# Reading a minibinder interface on a Streptomyces HEPN domain

The target, a SAV-6107-like HEPN domain-containing protein from Streptomyces, is represented by this sequence: MATHGYNGSQVLFRQAKARALAAQRFAKEAEQKQAVGPSGTERRQRERDAVIATVVLAQGAAEGYVNWVFLQAGVTATGTWIDRWAGLRNAAAKLGRESQFGLEKEHRNFFNELDAWRNFLLHGDERSRESLRKAIAARGSTQPGGEVDLLTAAYASTVMAKVEAACRWAQEKTGIPAPATQGAWVSPDEC

The 65-residue minibinder starts as: SLRPISPEDRRLIERRAREVGRAARDLERVARESNGKGNADPPYTEAMRRLHRAVRALNAAAKAA

The predicted pose of the binder on its target:
Amino acid sequence: MATHGYNGSQVLFRQAKARALAAQRFAKEAEQKQAVGPSGTERRQRERDAVIATVVLAQGAAEGYVNWVFLQAGVTATGTWIDRWAGLRNAAAKLGRESQFGLEKEHRNFFNELDAWRNFLLHGDERSRESLRKAIAARGSTQPGGEVDLLTAAYASTVMAKVEAACRWAQEKTGIPAPATQGAWVSPDEC
Amino acid sequence: SLRPISPEDRRLIERRAREVGRAARDLERVARESNGKGNADPPYTEAMRRLHRAVRALNAAAKAA
């Protein structure tokens, strides 16, 4: 039995994807309920809650993966989880790979946004809200309404795609397998 | 190639992973029961904190392995 099939990043990534798919189902149900009656608001709330879970789990998956890369490389993991991603070249060097690279700006901006979401969702204070607002503004888009209105099924899908892209980029740099989106692993419910 | 994990560390990681799965499902169940009150509803806030703690505990176990 390969011990690597049960590491935390794979579990967190699959759980995040399951929540993103649930958000898609709730969004579709909300569209149908709006046509029929007032229960569409309740489905939108369920969509948002599934997106919240997606964001928390996706951040955990990205952090878990980079920690796993550092463990495999025998490099002490220090600093914040984003600092570890920024220092990925150190793991690549220790693994005998090309190390003349840095964390791409697109990945760094996404990770900053993801971290801002985590802080806002945990604390809910004005300081964390302003930090989130700044991180979202850095990607050059404007959303109507408040910050929680951004928590749509489409956003959850974008989060999952961006985490996967970052992990595949890191796999290219380090050779350490990115979290699988398909495979033979047991779901969290079956563990 | 890949660094092996001790059986004890693997068991801890697997237990933390199950706790994360349970916490995520609990959050969605509690949110459904709170009818959209979100952070104004103490059971919802507690479920959110449990999920954050479970994720951190899993990542800490994987880091320490």

The site is mostly helical. It offers the binder nonpolar side chains (L12, I52, V56), charged ones (R19, R46, D49) and exposed backbone at G60. The binder meets it with an N-terminal loop and two helices joined by a second loop.

All structures here are computed, and each verdict on binding reflects how a prediction model scores the interface, with nothing measured. Every round makes substitutions in the parent sequence, the best design so far, and is judged against it. Only a superior variant is carried forward.

## The first helix and the N-terminal loop

What happens when an acid becomes an aromatic ring? E28Y replaces a glutamate in the binder's first helix that forms a salt bridge with target R19 and lies against A50. The variant is far inferior by the score, and the model cannot place it reliably. Losing the charge pair is a likely cause, since tyrosine is neutral as well as bulkier.

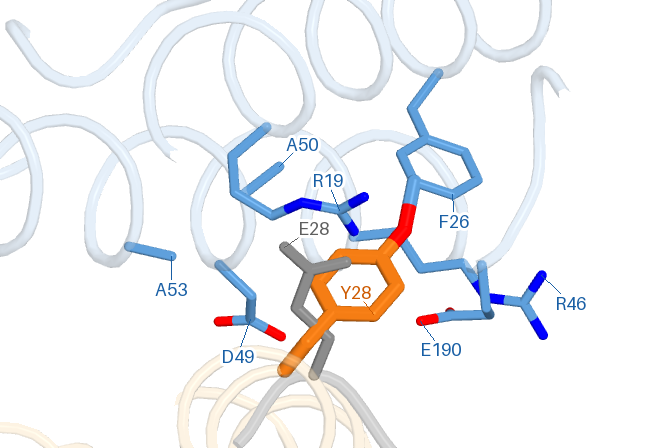
E28Y is shown near target R19, F26 and A50, with the old side chain gray, the new one orange and target residues blue. The close-ups each come from a single predicted structure, whose polar contacts are dashed; the description keeps to bonds found in a majority of the models.

How does the N-terminal loop respond to polar side chains? L2K and I5T change a leucine that rests on target Q72 and an isoleucine with no regular partner. By the score, the pair is inferior. K2 only grazes target W68, and T5 brushes G5 and Y6. Binder R25 gains a hydrogen bond to the backbone of target D189, apparently too little to offset the lost packing.

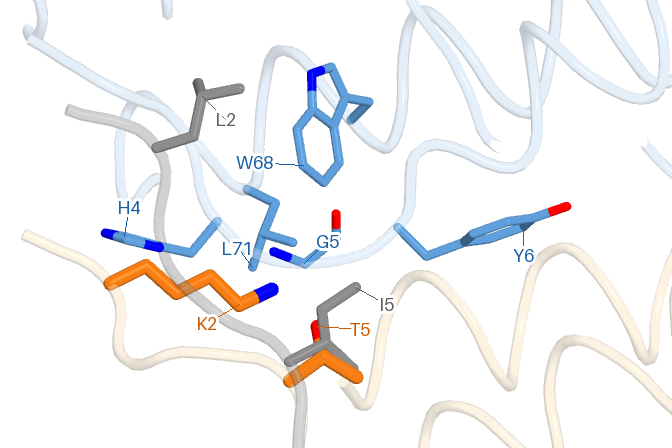
L2K and I5T appear near target G5, Y6 and W68, with the old binder overlaid on the new pose.

What do two of the binder's arginines contribute? R3S replaces one that skims target H4, and R22E reverses the charge of one with no lasting contact. The score is about level. S3 skims target A2 and T3, and E22 stays free, suggesting that neither position does much in this pose. Binder L2 loses its contact with target Q72, and H52 its contact with V56, at no evident cost.

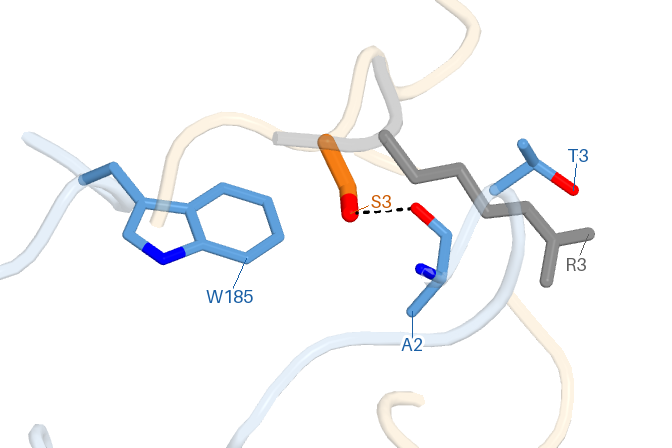
R3S is drawn beside target A2, T3 and W185, with the old binder overlaid on the new pose.

What about a ring at position 14? E14F alters a first-helix glutamate that has no consistent contact with the target. The result is inferior by the score, with no dependable pose. The contacts do not explain why.

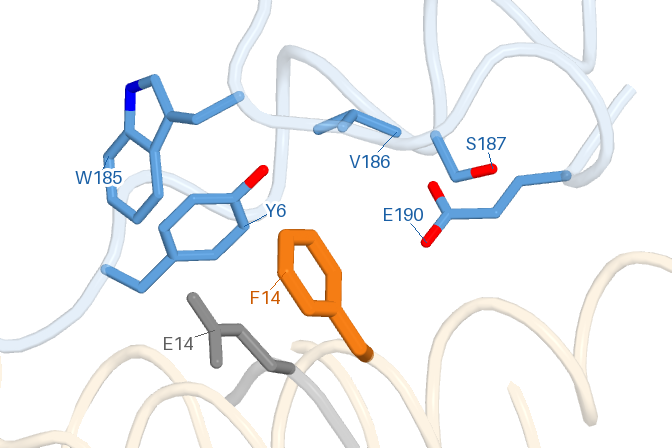
E14F is shown with target Y6, W185 and E190.

Does it matter that two positive charges sit together? Binder R32 lies against target R46, and R32Q makes it neutral. The score hardly moves, so the parent sequence stays. Q32 keeps the packing and adds a hydrogen bond to R46, but binder H52 loses target V56 and R118, which may cancel any local gain.

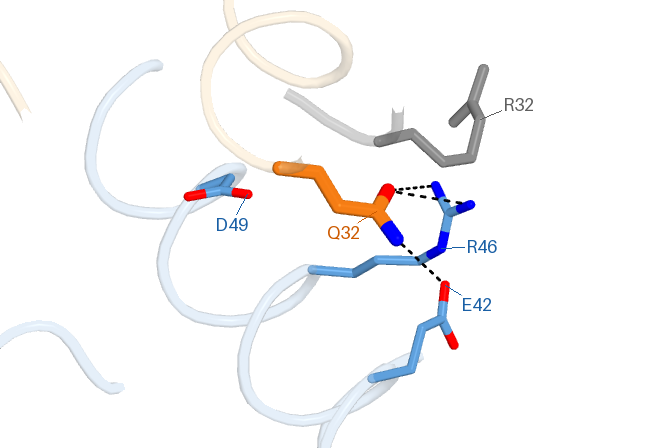
R32Q is shown among target E42, R46 and D49.

## The connecting loop, the second helix and their surroundings

What follows from changing two lightly engaged positions together? N39L replaces a connecting-loop asparagine with no stable contact, and A62Q lengthens a second-helix alanine that just reaches target L71. This variant is superior by the score and becomes the parent sequence.

L39 settles against target F120 and L121, a natural match for a nonpolar side chain. Q62 lies on target W68 and hydrogen bonds to the backbone of G8 and G64, where the absence of side chains leaves room for an amide. Both are plausible gains, and this round cannot divide the credit.

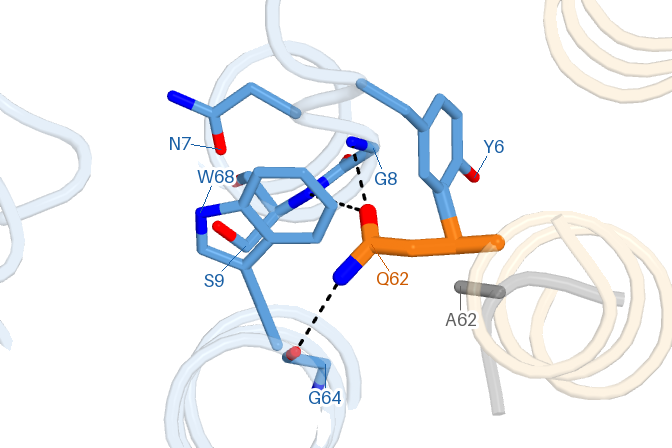
A62Q is shown with target G8, G64 and W68.

How does this parent sequence take R3E with L58Y? Binder R3 now rests on target L71 and makes a backbone hydrogen bond to Q72, while binder L58 meets target L12. The combination proves far inferior by the score and yields no trustworthy pose. Tyrosine may crowd the leucine contact, or the reversed charge may unsettle the loop.

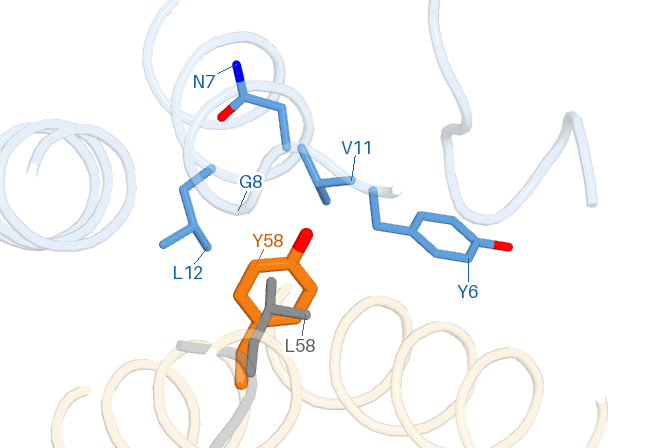
L58Y is shown near target G8, V11 and L12.

And if R3H is paired with E28Y? Binder R3 has the same hold on target L71 and Q72, and E28 here bridges to both R19 and R46 of the target. The score ranks the variant inferior. H3 preserves the loop's contacts, whereas Y28 trades both salt bridges for packing against target F26. That points to the lost acid, in agreement with E28Y alone.

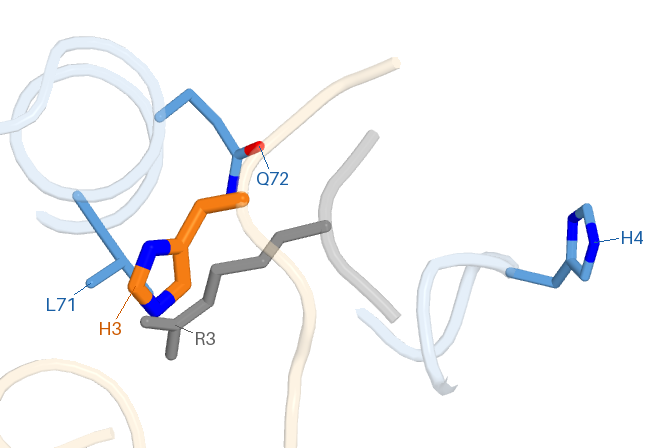
R3H is shown beside target H4, L71 and Q72.

Can lysine stand in for leucine? L58K changes a second-helix residue that sits against target L12. It is inferior by the score. K58 still touches L12 and adds a hydrogen bond to the backbone of target G8, while binder L2 picks up target W68. The cost of drawing a charge out of water into a nonpolar spot may outweigh these additions.

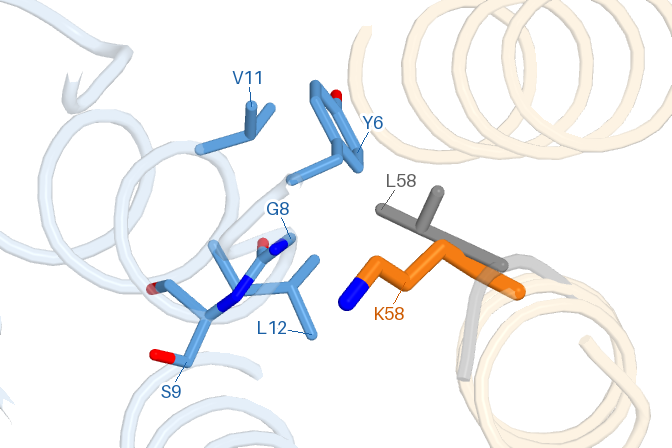
L58K is shown with target G8, V11 and L12.

What comes of combining E14R with L51G? Binder E14 lightly brushes target S187 and P188, and L51 presses on target V56. The outcome is far inferior by the score, and the model finds no convincing placement. Glycine is the likelier culprit, since it removes a nonpolar contact and tends to destabilize helices, but E14R could contribute.

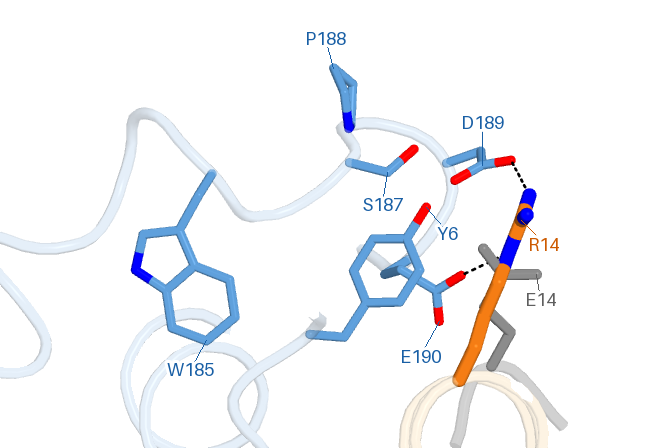
E14R is shown near target S187, P188 and E190.

What do smaller side chains do at positions 5 and 62? I5S replaces an isoleucine now lying on target Y6, and Q62A removes the glutamine that engages target G8, G64 and W68. This design is inferior by the score.

The pose shifts: S5 only skims target A2, while A62 moves against Y6 and forms a backbone-to-backbone hydrogen bond with it. Binder P4 and V20 gain contacts, but R3 loses its bond to target Q72, M48 leaves target I52, and R25 approaches the like charge of target R19. The two replaced side chains probably help set the binder's position, though their shares are unresolved.

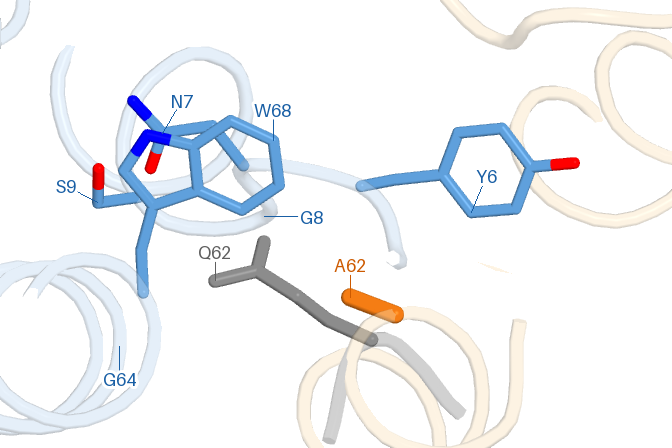
Q62A is shown with target Y6, G8, G64 and W68.

## Along the first helix to the N-terminus

What does a larger side chain do at position 24? A24L replaces a first-helix alanine that makes no sustained contact. The variant is far superior by the score and takes over as the parent sequence.

L24 nestles among target Q15, R19 and L57. It likely fills a space that alanine cannot span, using the carbon stems of glutamine and arginine as packing surface. Farther off, binder R10 gains target T3, and K63 meets target N67 and hydrogen bonds to the backbone of A77, suggesting a closer fit overall.

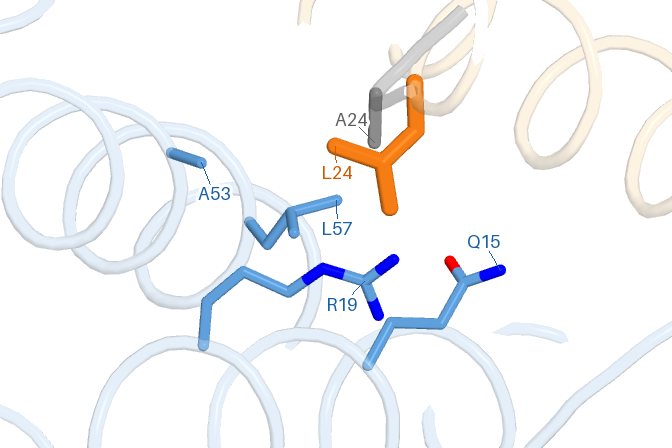
A24L is shown among target Q15, R19, A53 and L57.

How does E14F fare in this setting, together with A31K? Binder E14 now lies against target Y6, and A31 against D49. By the score, the pair is far inferior. Both new residues keep those partners, but K31 forms no salt bridge with D49. Binder L24 loses target Q15, R32 loses R46, and R49 loses a hydrogen bond to the backbone of target L122. Lysine may wedge open a close approach, although E14F, unfavorable earlier on its own, may share the blame.

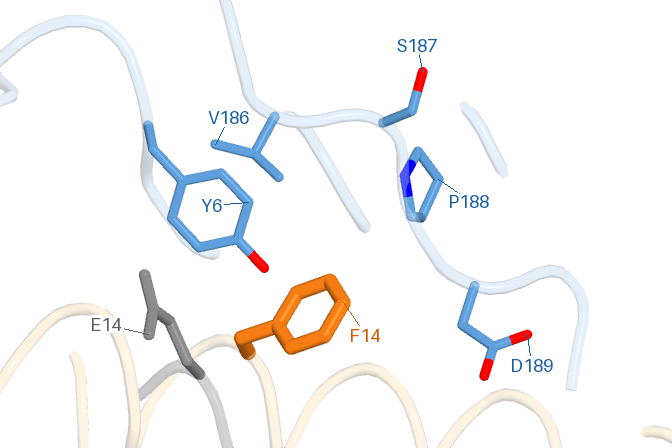
E14F is shown beside target Y6, S187 and P188.

What if the N-terminal loop carries two serines? L2S replaces a leucine touching target H4, Q72 and P177, and R3S replaces the arginine held at L71 and Q72. This round is far inferior by the score. Neither serine keeps a regular contact, and binder R10 and H52 lose target T3 and V56, respectively. The loop seems to lose its anchor. R3S was tolerated alongside R22E, but R3 was scarcely engaged then, so a substitution's effect may depend on its background.

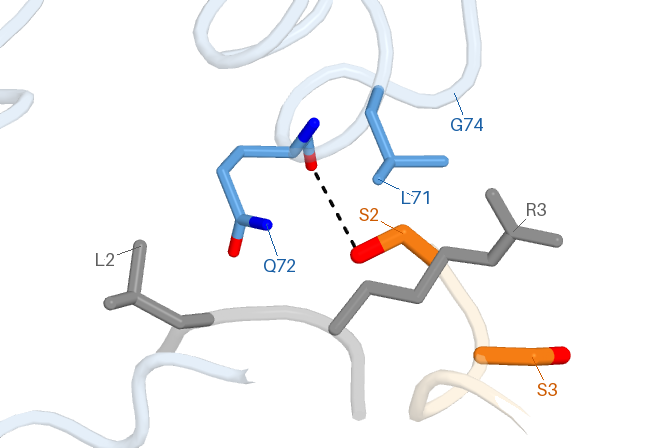
L2S and R3S appear near target L71, Q72 and G74, with the old binder overlaid on the new pose.

Does position 18 need its charge? R18M replaces a first-helix arginine resting on target P188. The two designs are comparable by the score, and arginine stays. M18 merely grazes target D189, so the P188 contact probably counts for little.

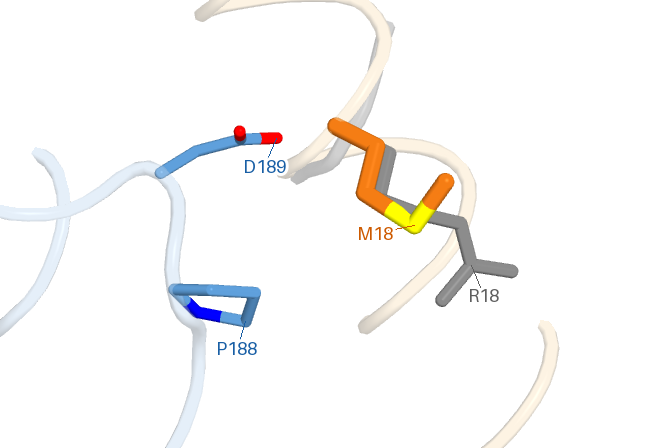
R18M is shown with target P188 and D189.

Does the length of an acid matter? E28D shortens the binder glutamate paired with target R19 by one carbon. The score is essentially unchanged, and the parent sequence is retained. D28 keeps the salt bridge. Taken with the tyrosine variants, this suggests that charge matters more here than reach.

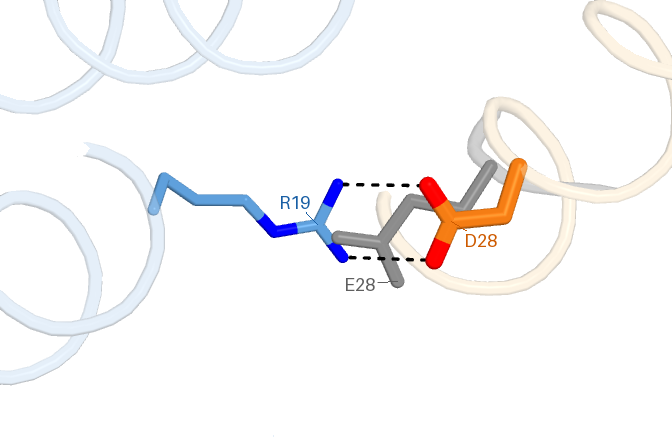
E28D is shown beside target R19.

## The whole interface

The best design carries A24L, N39L and A62Q. It is far superior to the start by the score, and its interface is predicted with confidence.

Its sequence is: SLRPISPEDRRLIERRAREVGRALRDLERVARESNGKGLADPPYTEAMRRLHRAVRALNAAQKAA

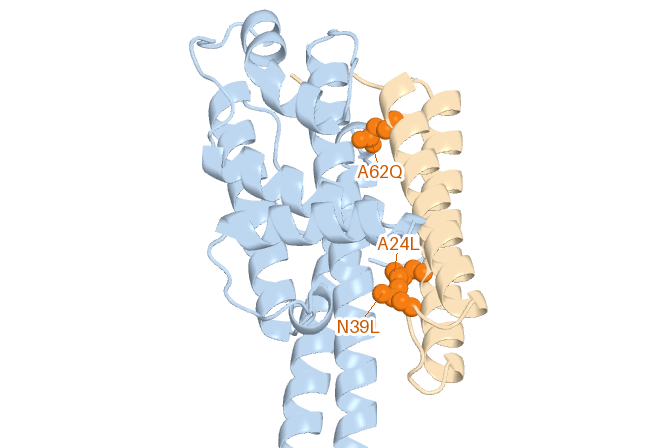
The whole complex is shown with the target pale blue, the binder pale orange and side chains that differ from the start as orange spheres.

What, then, does this target want from a binder? The predictions favor aliphatic side chains along its helices. The clearest case is leucine at binder position 24, against target Q15, R19 and L57. Binder L58 on target L12 also has support from a single substitution, while the evidence for L51 on V56 and L39 on F120 and L121 comes from paired changes. Binder V20, M48, H52 and V55 extend this modelled surface but are untested.

Around that core, the predictions favor an acid of either length at binder position 28, facing target R19, and probably glutamine at 62, reaching the backbone of target G8 and G64. They also favor an N-terminal loop with substantial side chains, such as L2, R3 and I5, spread over target W68, L71 and Q72. Binder positions 18, 22 and 32 appear more forgiving.

The changes to avoid on predicted grounds are tyrosine at 28, phenylalanine at 14 and lysine at 58. Paired substitutions also cast doubt on tyrosine at 58, glycine at 51, lysine in place of the small A31, and polar replacements for the loop's nonpolar residues. An added hydrogen bond does not by itself ensure better predicted binding, and the largest gain comes from a nonpolar side chain that appears to fit an empty space.